Designing an antibody against a Bacteroidota pyrimidine/purine nucleoside phosphorylase

This site on pyrimidine/purine nucleoside phosphorylase from Bacteroidota posed a mixed chemical problem. Its strands and loops placed carboxylates, amides and lysines beside a tryptophan, a tyrosine and a valine. A binder had to cover nonpolar surface while replacing the hydrogen bonds that polar groups would otherwise make with water.

Target sequence: MSTTNNESPVAHNSYFDGTVQSLALATDKGKATVGVMKPGKYTFGTAAPEEMIVVAGELNVKLPGEDWAVYYAHQPFSIAANQSFDVSCDNDVAYICYYG

Starting antibody Fv: VH: EVQLLESGGGLVQPGGSLRLSCAASGFTDDLYKDSWVRQAPGKGLEWVSSIRNYAGKTYYADSVKGRFTISRDNSKNTLYLQMNSLRAEDTAVYYCARIGLSSPNRNPVTAVWGQGTTVTVSS VL: QAVLTQPASLSASPGASASLTCTLRSGISVGGFSIYWYQQKPGSPPQYLLRYYSDSIKQQGSGVPSRFSGSKDASANAGILLISGLQSEDEADYYCMINHEGRFVFGGGTKLTVL

Predicted structure:
Amino acid sequence: MSTTNNESPVAHNSYFDGTVQSLALATDKGKATVGVMKPGKYTFGTAAPEEMIVVAGELNVKLPGEDWAVYYAHQPFSIAANQSFDVSCDNDVAYICYYG
Amino acid sequence: EVQLLESGGGLVQPGGSLRLSCAASGFTDDLYKDSWVRQAPGKGLEWVSSIRNYAGKTYYADSVKGRFTISRDNSKNTLYLQMNSLRAEDTAVYYCARIGLSSPNRNPVTAVWGQGTTVTVSS
Amino acid sequence: QAVLTQPASLSASPGASASLTCTLRSGISVGGFSIYWYQQKPGSPPQYLLRYYSDSIKQQGSGVPSRFSGSKDASANAGILLISGLQSEDEADYYCMINHEGRFVFGGGTKLTVL
Repeated sequence: MSTTNNESPVAHNSYFDGTVQSLALATDKGKATVGVMKPGKYTFGTAAPEEMIVVAGELNVKLPGEDWAVYYAHQPFSIAANQSFDVSCDNDVAYICYYG
Repeated sequence: EVQLLESGGGLVQPGGSLRLSCAASGFTDDLYKDSWVRQAPGKGLEWVSSIRNYAGKTYYADSVKGRFTISRDNSKNTLYLQMNSLRAEDTAVYYCARIGLSSPNRNPVTAVWGQGTTVTVSS
Repeated sequence: QAVLTQPASLSASPGASASLTCTLRSGISVGGFSIYWYQQKPGSPPQYLLRYYSDSIKQQGSGVPSRFSGSKDASANAGILLISGLQSEDEADYYCMINHEGRFVFGGGTKLTVL
């Protein structure tokens, strides 16, 4: 159940048949989601600029125009609007993503 | 298919140095970790060091940190382990291994092991 | 405390099943980790058997018979390697491994005897 913020105090998003899920929140930096990613390889698209910060685990990331790189807890990366990027993880990963 | 072949083992005195090589042939994955794993006589497997195929991120067991250096030559598809300040407890068969950073069922990446090269540290 | 603990030995009869455990230390939850399994026979390098995260996220090694399978026991905080229909050639050392904080961590290994 995603889509109706009036019926749920915390908006929930589910992607990739449930292997990536996130919960929405407002922060001093604006809109954000906190999410969990199960092992797999995923391609994400962006509509707005995003800053992602790994909270737990190890995430391999291929940003537009760059080679693969690994990000650990507390390490951020940014993606411009209207881009596509790839990620991969072998174990659970938690993250926070800021929009805008 | 991927095949790994280690070389460079031998007999060395304590405090000495050796450089191990692992030549890889065949490729199937864009994302993998190459590793050195050793096995002392009669003992279990002990991870020594790993390097990702991207960004040169390296990882070391505490027992070898500061003495061993892992590296890759991507143009030759060869993994190296420079071993300095060798000790008797470094005596082992050294295996190289390639382990895919997996995605289920997308590409059947198997962990591949070489046949091993023996390092003996003795006076 | 060791990150992964395996019993030193296990015996089982031909045709039976063997269940080999790989217990993670407290503070590390098995539910969030892919568990890798390897077989090693005397004088030979280890051979990859399989990786298990969940029934929907798993990988069998090339040429590894389907009688080898993985699972997890969450209440025991353990990965499980199940070998059904045991054959004499299954007698070997078995190691589990996880990728933890950028390091590969092996269990101590279990010697499986088929008798």

All structures and changes in binding were computed from modelled interfaces, and none was measured. Residues were numbered sequentially along each chain.

At the start, the heavy chain mainly covered target E58, N60, W68, V70 and Y72. The light chain met target K38, P39 and the loop of D90, N91 and D92.

1. The first mutant carried light-chain N99->S in CDR-L3, where the asparagine's backbone had hydrogen-bonded to target N91. Predicted binding was reduced relative to the start. No reliable pose emerged, but the asparagine side chain may have helped position that backbone.

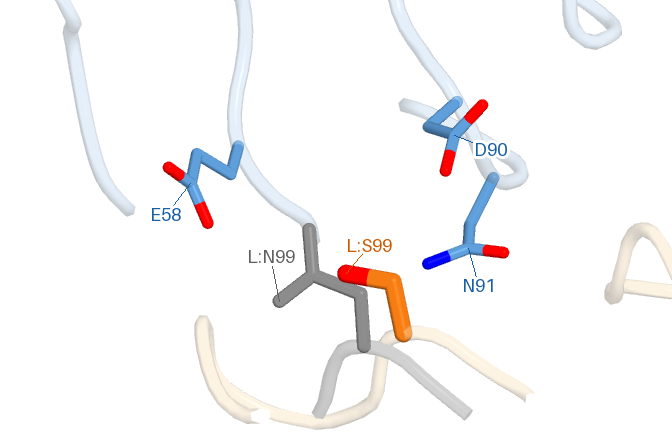
Light-chain N99->S near target E58, D90 and N91, with the old side chain gray, the new one orange and target residues blue. The close-ups each come from a single predicted structure, whose polar contacts are dashed; the discussion ignores those that don't recur across predictions.

2. Heavy-chain L31->Q changed a CDR-H1 leucine that lay against target N60 and W68. The mutant probably underperformed the start in silico. Its placement was uncertain, though a polar amide would plausibly suit the tryptophan less well than a hydrocarbon.

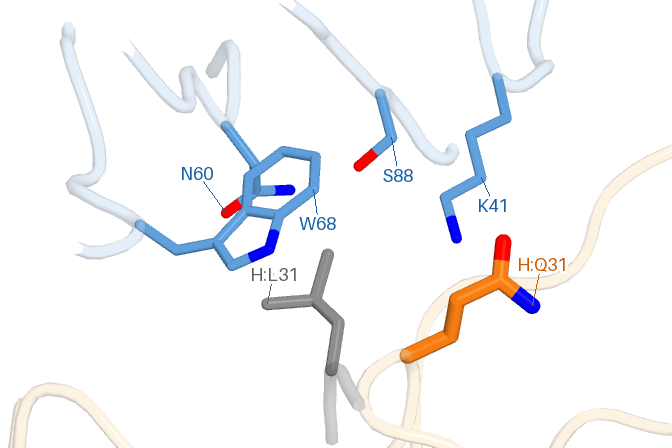
Heavy-chain L31->Q near target K41, N60, W68 and S88.

3. Light-chain G32->L replaced a CDR-L1 glycine that shared a backbone-to-backbone hydrogen bond with target D92. This was predicted to weaken binding. The new contacts could not be assigned. Glycine permits backbone angles that leucine disfavors, so the loop may have been strained.

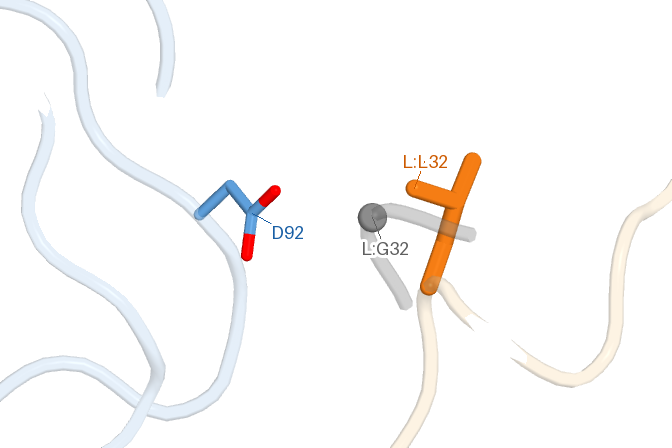
Light-chain G32->L beside target D92.

4. Heavy-chain Y59->F removed the hydroxyl from a CDR-H2 tyrosine that both packed against and hydrogen-bonded to target Y72. The mutation was predicted to destabilize the complex. Losing that bond was the simplest explanation, although no dependable structure confirmed it.

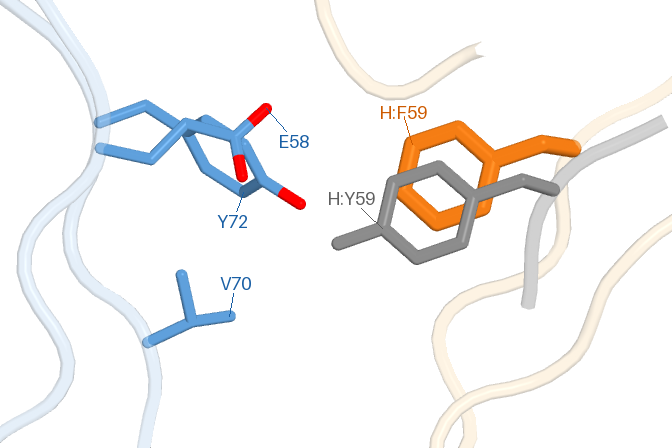
Heavy-chain Y59->F near target E58, V70 and Y72.

5. Heavy-chain Y54->F made the same change in a CDR-H2 ring resting on target W68. Predicted binding fell, and the start remained the best design so far. The pose was unresolved, and the old ring packing alone did not explain the loss.

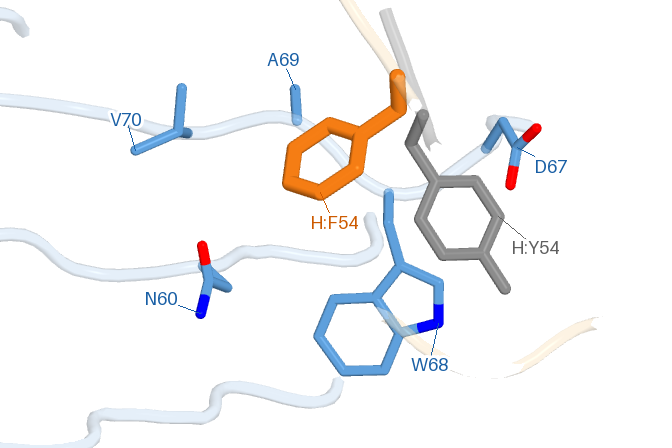
Heavy-chain Y54->F near target N60, W68 and A69.

6. Heavy-chain S102->L enlarged a CDR-H3 serine that only grazed target S88. It was predicted to strengthen binding and was carried forward. The leucine brushed target G40 and C89, while light-chain R51 lost its salt bridge to target D90. Extra nonpolar burial may have helped, but such faint contacts did not clearly account for the gain.

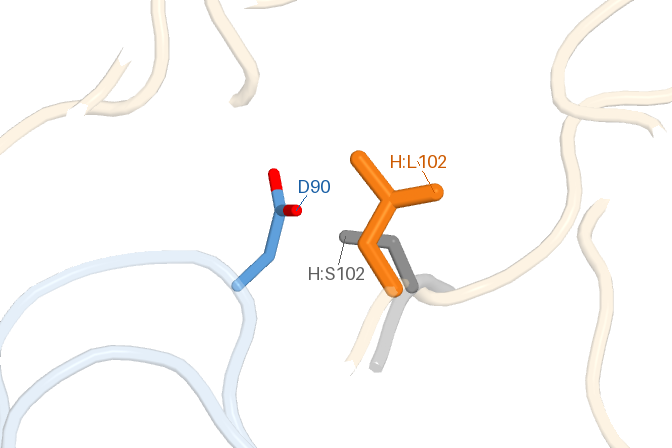
Heavy-chain S102->L with target D90.

7. Heavy-chain R106->S shortened a CDR-H3 arginine in marginal contact with target K41. The mutant outperformed the best design so far in silico and replaced it. The serine's contact was equally slight, but heavy-chain S103 now packed against target W68, and light-chain S34 against target D90. Removing a bulky positive charge near a lysine may have let the antibody settle closer.

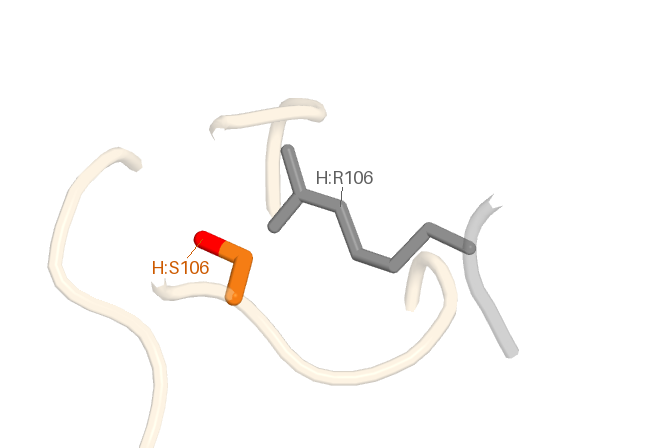
Heavy-chain R106->S, with the old binder laid onto the new pose and no target residue close enough to draw.

8. Heavy-chain Y54->W put a larger ring where tyrosine had met target W68. Predicted binding was greatly reduced. No trustworthy pose was obtained, but the indole may have been too bulky for the space.

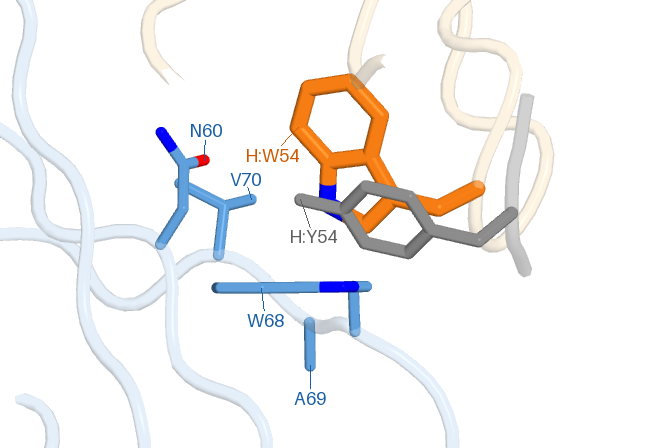
Heavy-chain Y54->W near target N60, W68, A69 and V70.

9. Heavy-chain P104->K replaced a CDR-H3 proline lying against target W68 and D86. It was predicted to destabilize the complex severely. The lysine only skimmed target K41. Heavy-chain L102 and S103 lost their backbone hydrogen bonds to target S88 and K41, respectively, and S103 also left target W68. A new salt bridge from heavy-chain D30 to target K41 did not compensate. Proline's rigidity probably held the loop in shape for its neighbors.

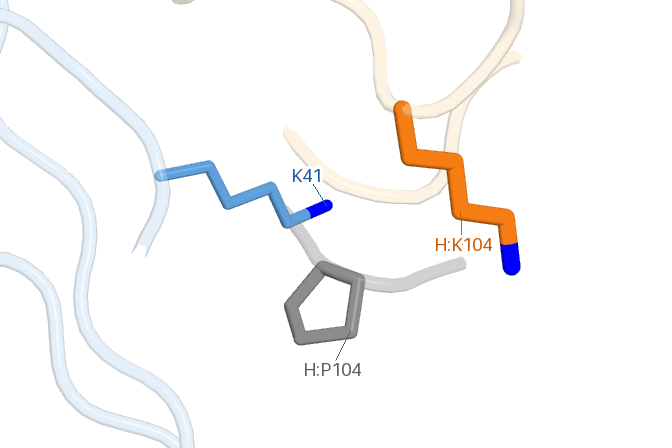
Heavy-chain P104->K near target K41, with the old binder laid onto the new pose.

10. Heavy-chain Y54->I exchanged the ring on target W68 for a branched aliphatic group. Predicted binding was essentially unchanged, and tyrosine was retained. Isoleucine packed against target D67 and W68, while heavy-chain P104 lost contact with target D86, perhaps an even trade. Since phenylalanine and tryptophan had both fared worse, particular fit seemed to matter more here than aromaticity.

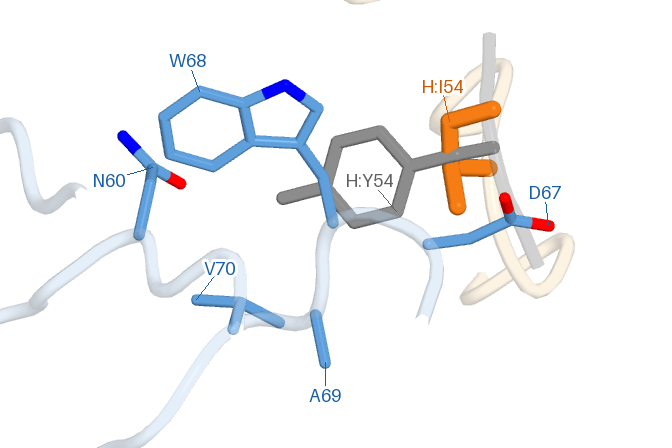
Heavy-chain Y54->I near target N60, D67 and W68.

11. Light-chain G102->H added a side chain to a CDR-L3 position that scarcely reached target E58 and Y72. The mutant underperformed the best design so far in silico. Yet histidine hydrogen-bonded to E58 and packed against Y72, so the contacts did not explain the result. Loop strain or the cost of stripping water from polar groups may have outweighed them.

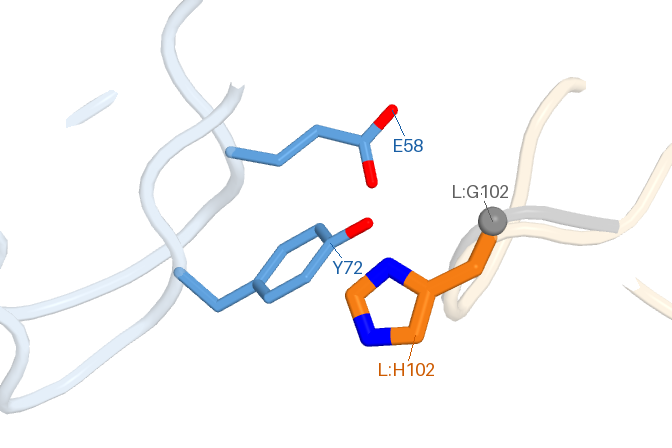
Light-chain G102->H beside target E58 and Y72.

12. Light-chain S34->N altered a CDR-L1 serine that packed against target D90, hydrogen-bonded to its backbone, and used its own backbone to bond to target N91. This was predicted to weaken binding sharply. Asparagine kept only the bond to D90. Heavy-chain L102 also lost target G40, and heavy-chain S103 lost target K41 and W68. The larger side chain probably acted as a wedge, disturbing both chains.

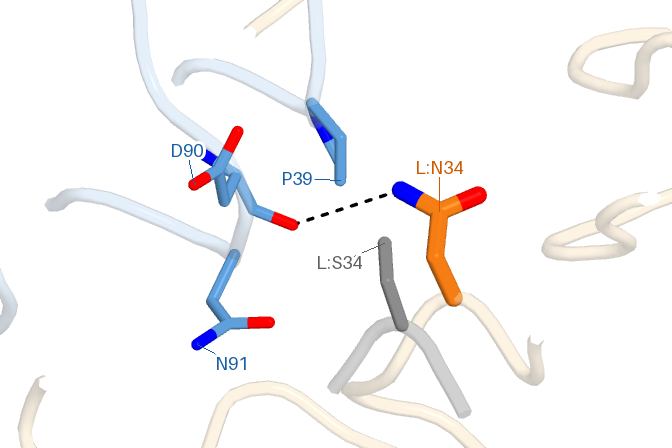
Light-chain S34->N near target P39, D90 and N91.

13. Heavy-chain R52->T replaced a CDR-H2 arginine that formed a salt bridge with target E58, hydrogen-bonded to N60 and lay against V70. Predicted binding was reduced. Threonine, presumably too short, made no lasting target contact. Heavy-chain Y54 gained packing against target V70, but heavy-chain S103 and light-chain S34 lost theirs against target W68 and D90.

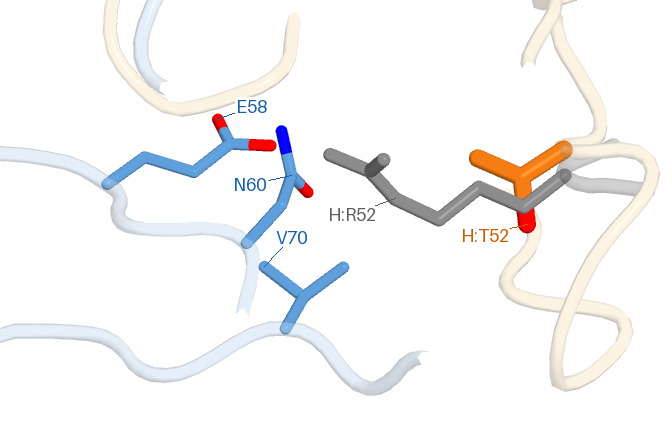
Heavy-chain R52->T near target E58, N60 and V70.

14. Light-chain Y53->R changed a CDR-L2 tyrosine that hydrogen-bonded to target K38 and D92 and packed against both, as well as P39. The complex was predicted to be strongly destabilized. Its geometry remained uncertain. Arginine could in principle pair with D92, but it lacked the ring and may have been repelled by K38.

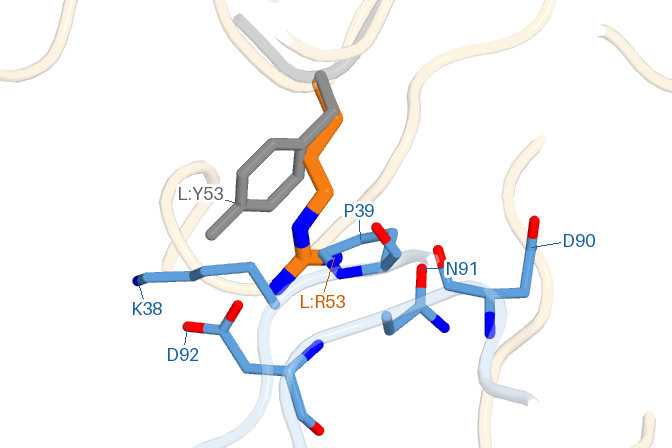
Light-chain Y53->R laid onto the earlier design's pose, near target K38, P39 and D92.

15. This mutant combined heavy-chain L101->N with light-chain Y53->F. The CDR-H3 leucine had lightly touched target N60, and the tyrosine had spanned target K38, P39 and D92. Predicted binding dropped steeply, with no reliable pose. Loss of the tyrosine's hydrogen bonds or of the leucine's nonpolar bulk could have been responsible, and the two effects could not be separated.

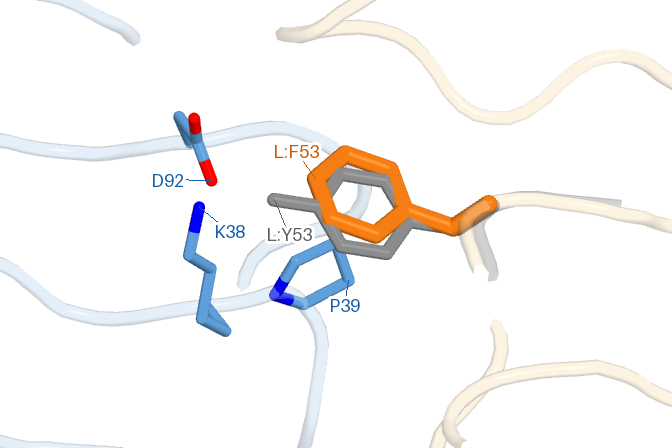
Light-chain Y53->F near target K38, P39 and D92.

16. Heavy-chain L31->I and L101->I changed the branching of two leucines, the first resting on target N60 and W68 and the second just reaching N60. Together they were predicted to stabilize the complex, and both were kept. Heavy-chain I31 packed against W68 alone, I101 grazed target N60 and S88, and heavy-chain R52 gained a hydrogen bond to target Y72. A subtle repacking seemed likely, but neither mutation could be credited alone.

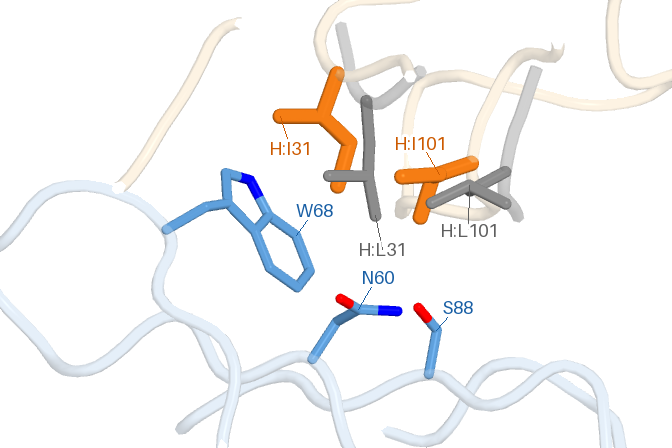
Heavy-chain L31->I and L101->I near target N60, W68 and S88.

The best design overall carried heavy-chain L31->I, L101->I, S102->L and R106->S, with the light chain unchanged. It far outperformed the start in silico, and its interface was modelled with confidence.

Final sequence: VH: EVQLLESGGGLVQPGGSLRLSCAASGFTDDIYKDSWVRQAPGKGLEWVSSIRNYAGKTYYADSVKGRFTISRDNSKNTLYLQMNSLRAEDTAVYYCARIGILSPNSNPVTAVWGQGTTVTVSS VL: QAVLTQPASLSASPGASASLTCTLRSGISVGGFSIYWYQQKPGSPPQYLLRYYSDSIKQQGSGVPSRFSGSKDASANAGILLISGLQSEDEADYYCMINHEGRFVFGGGTKLTVL

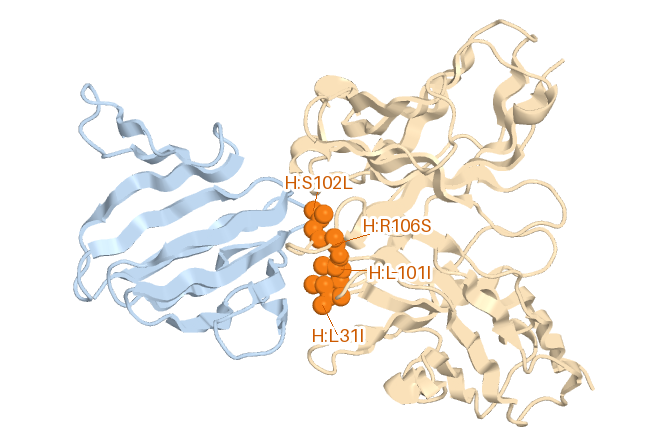
The whole final complex, with the target pale blue, the binder pale orange and side chains that differ from the start as orange spheres.

Around target W68, the predictions favored nonpolar packing from heavy-chain I31 and P104, with tyrosine or isoleucine at heavy-chain 54. The neighboring target residues E58, N60 and Y72 were best served by the long, charged heavy-chain R52 and the hydroxyl-bearing heavy-chain Y59. In CDR-H3, the preference was for an aliphatic residue at 101 (tested only in double mutants), leucine at 102 and a small, neutral serine at 106. In the final model, that loop covered target G40 and K41 and made backbone hydrogen bonds to target K41 and S88.

Along the target loop from D90 to D92, the predictions favored a close polar fit: small light-chain G32 and S34, light-chain N99, and light-chain Y53 bridging to target K38. Light-chain F33 and Y36 also touched this loop but were never varied. The predictions argued against enlarging those small residues or light-chain G102, replacing the CDR-H3 proline, shortening heavy-chain R52, or placing phenylalanine or tryptophan at heavy-chain 54.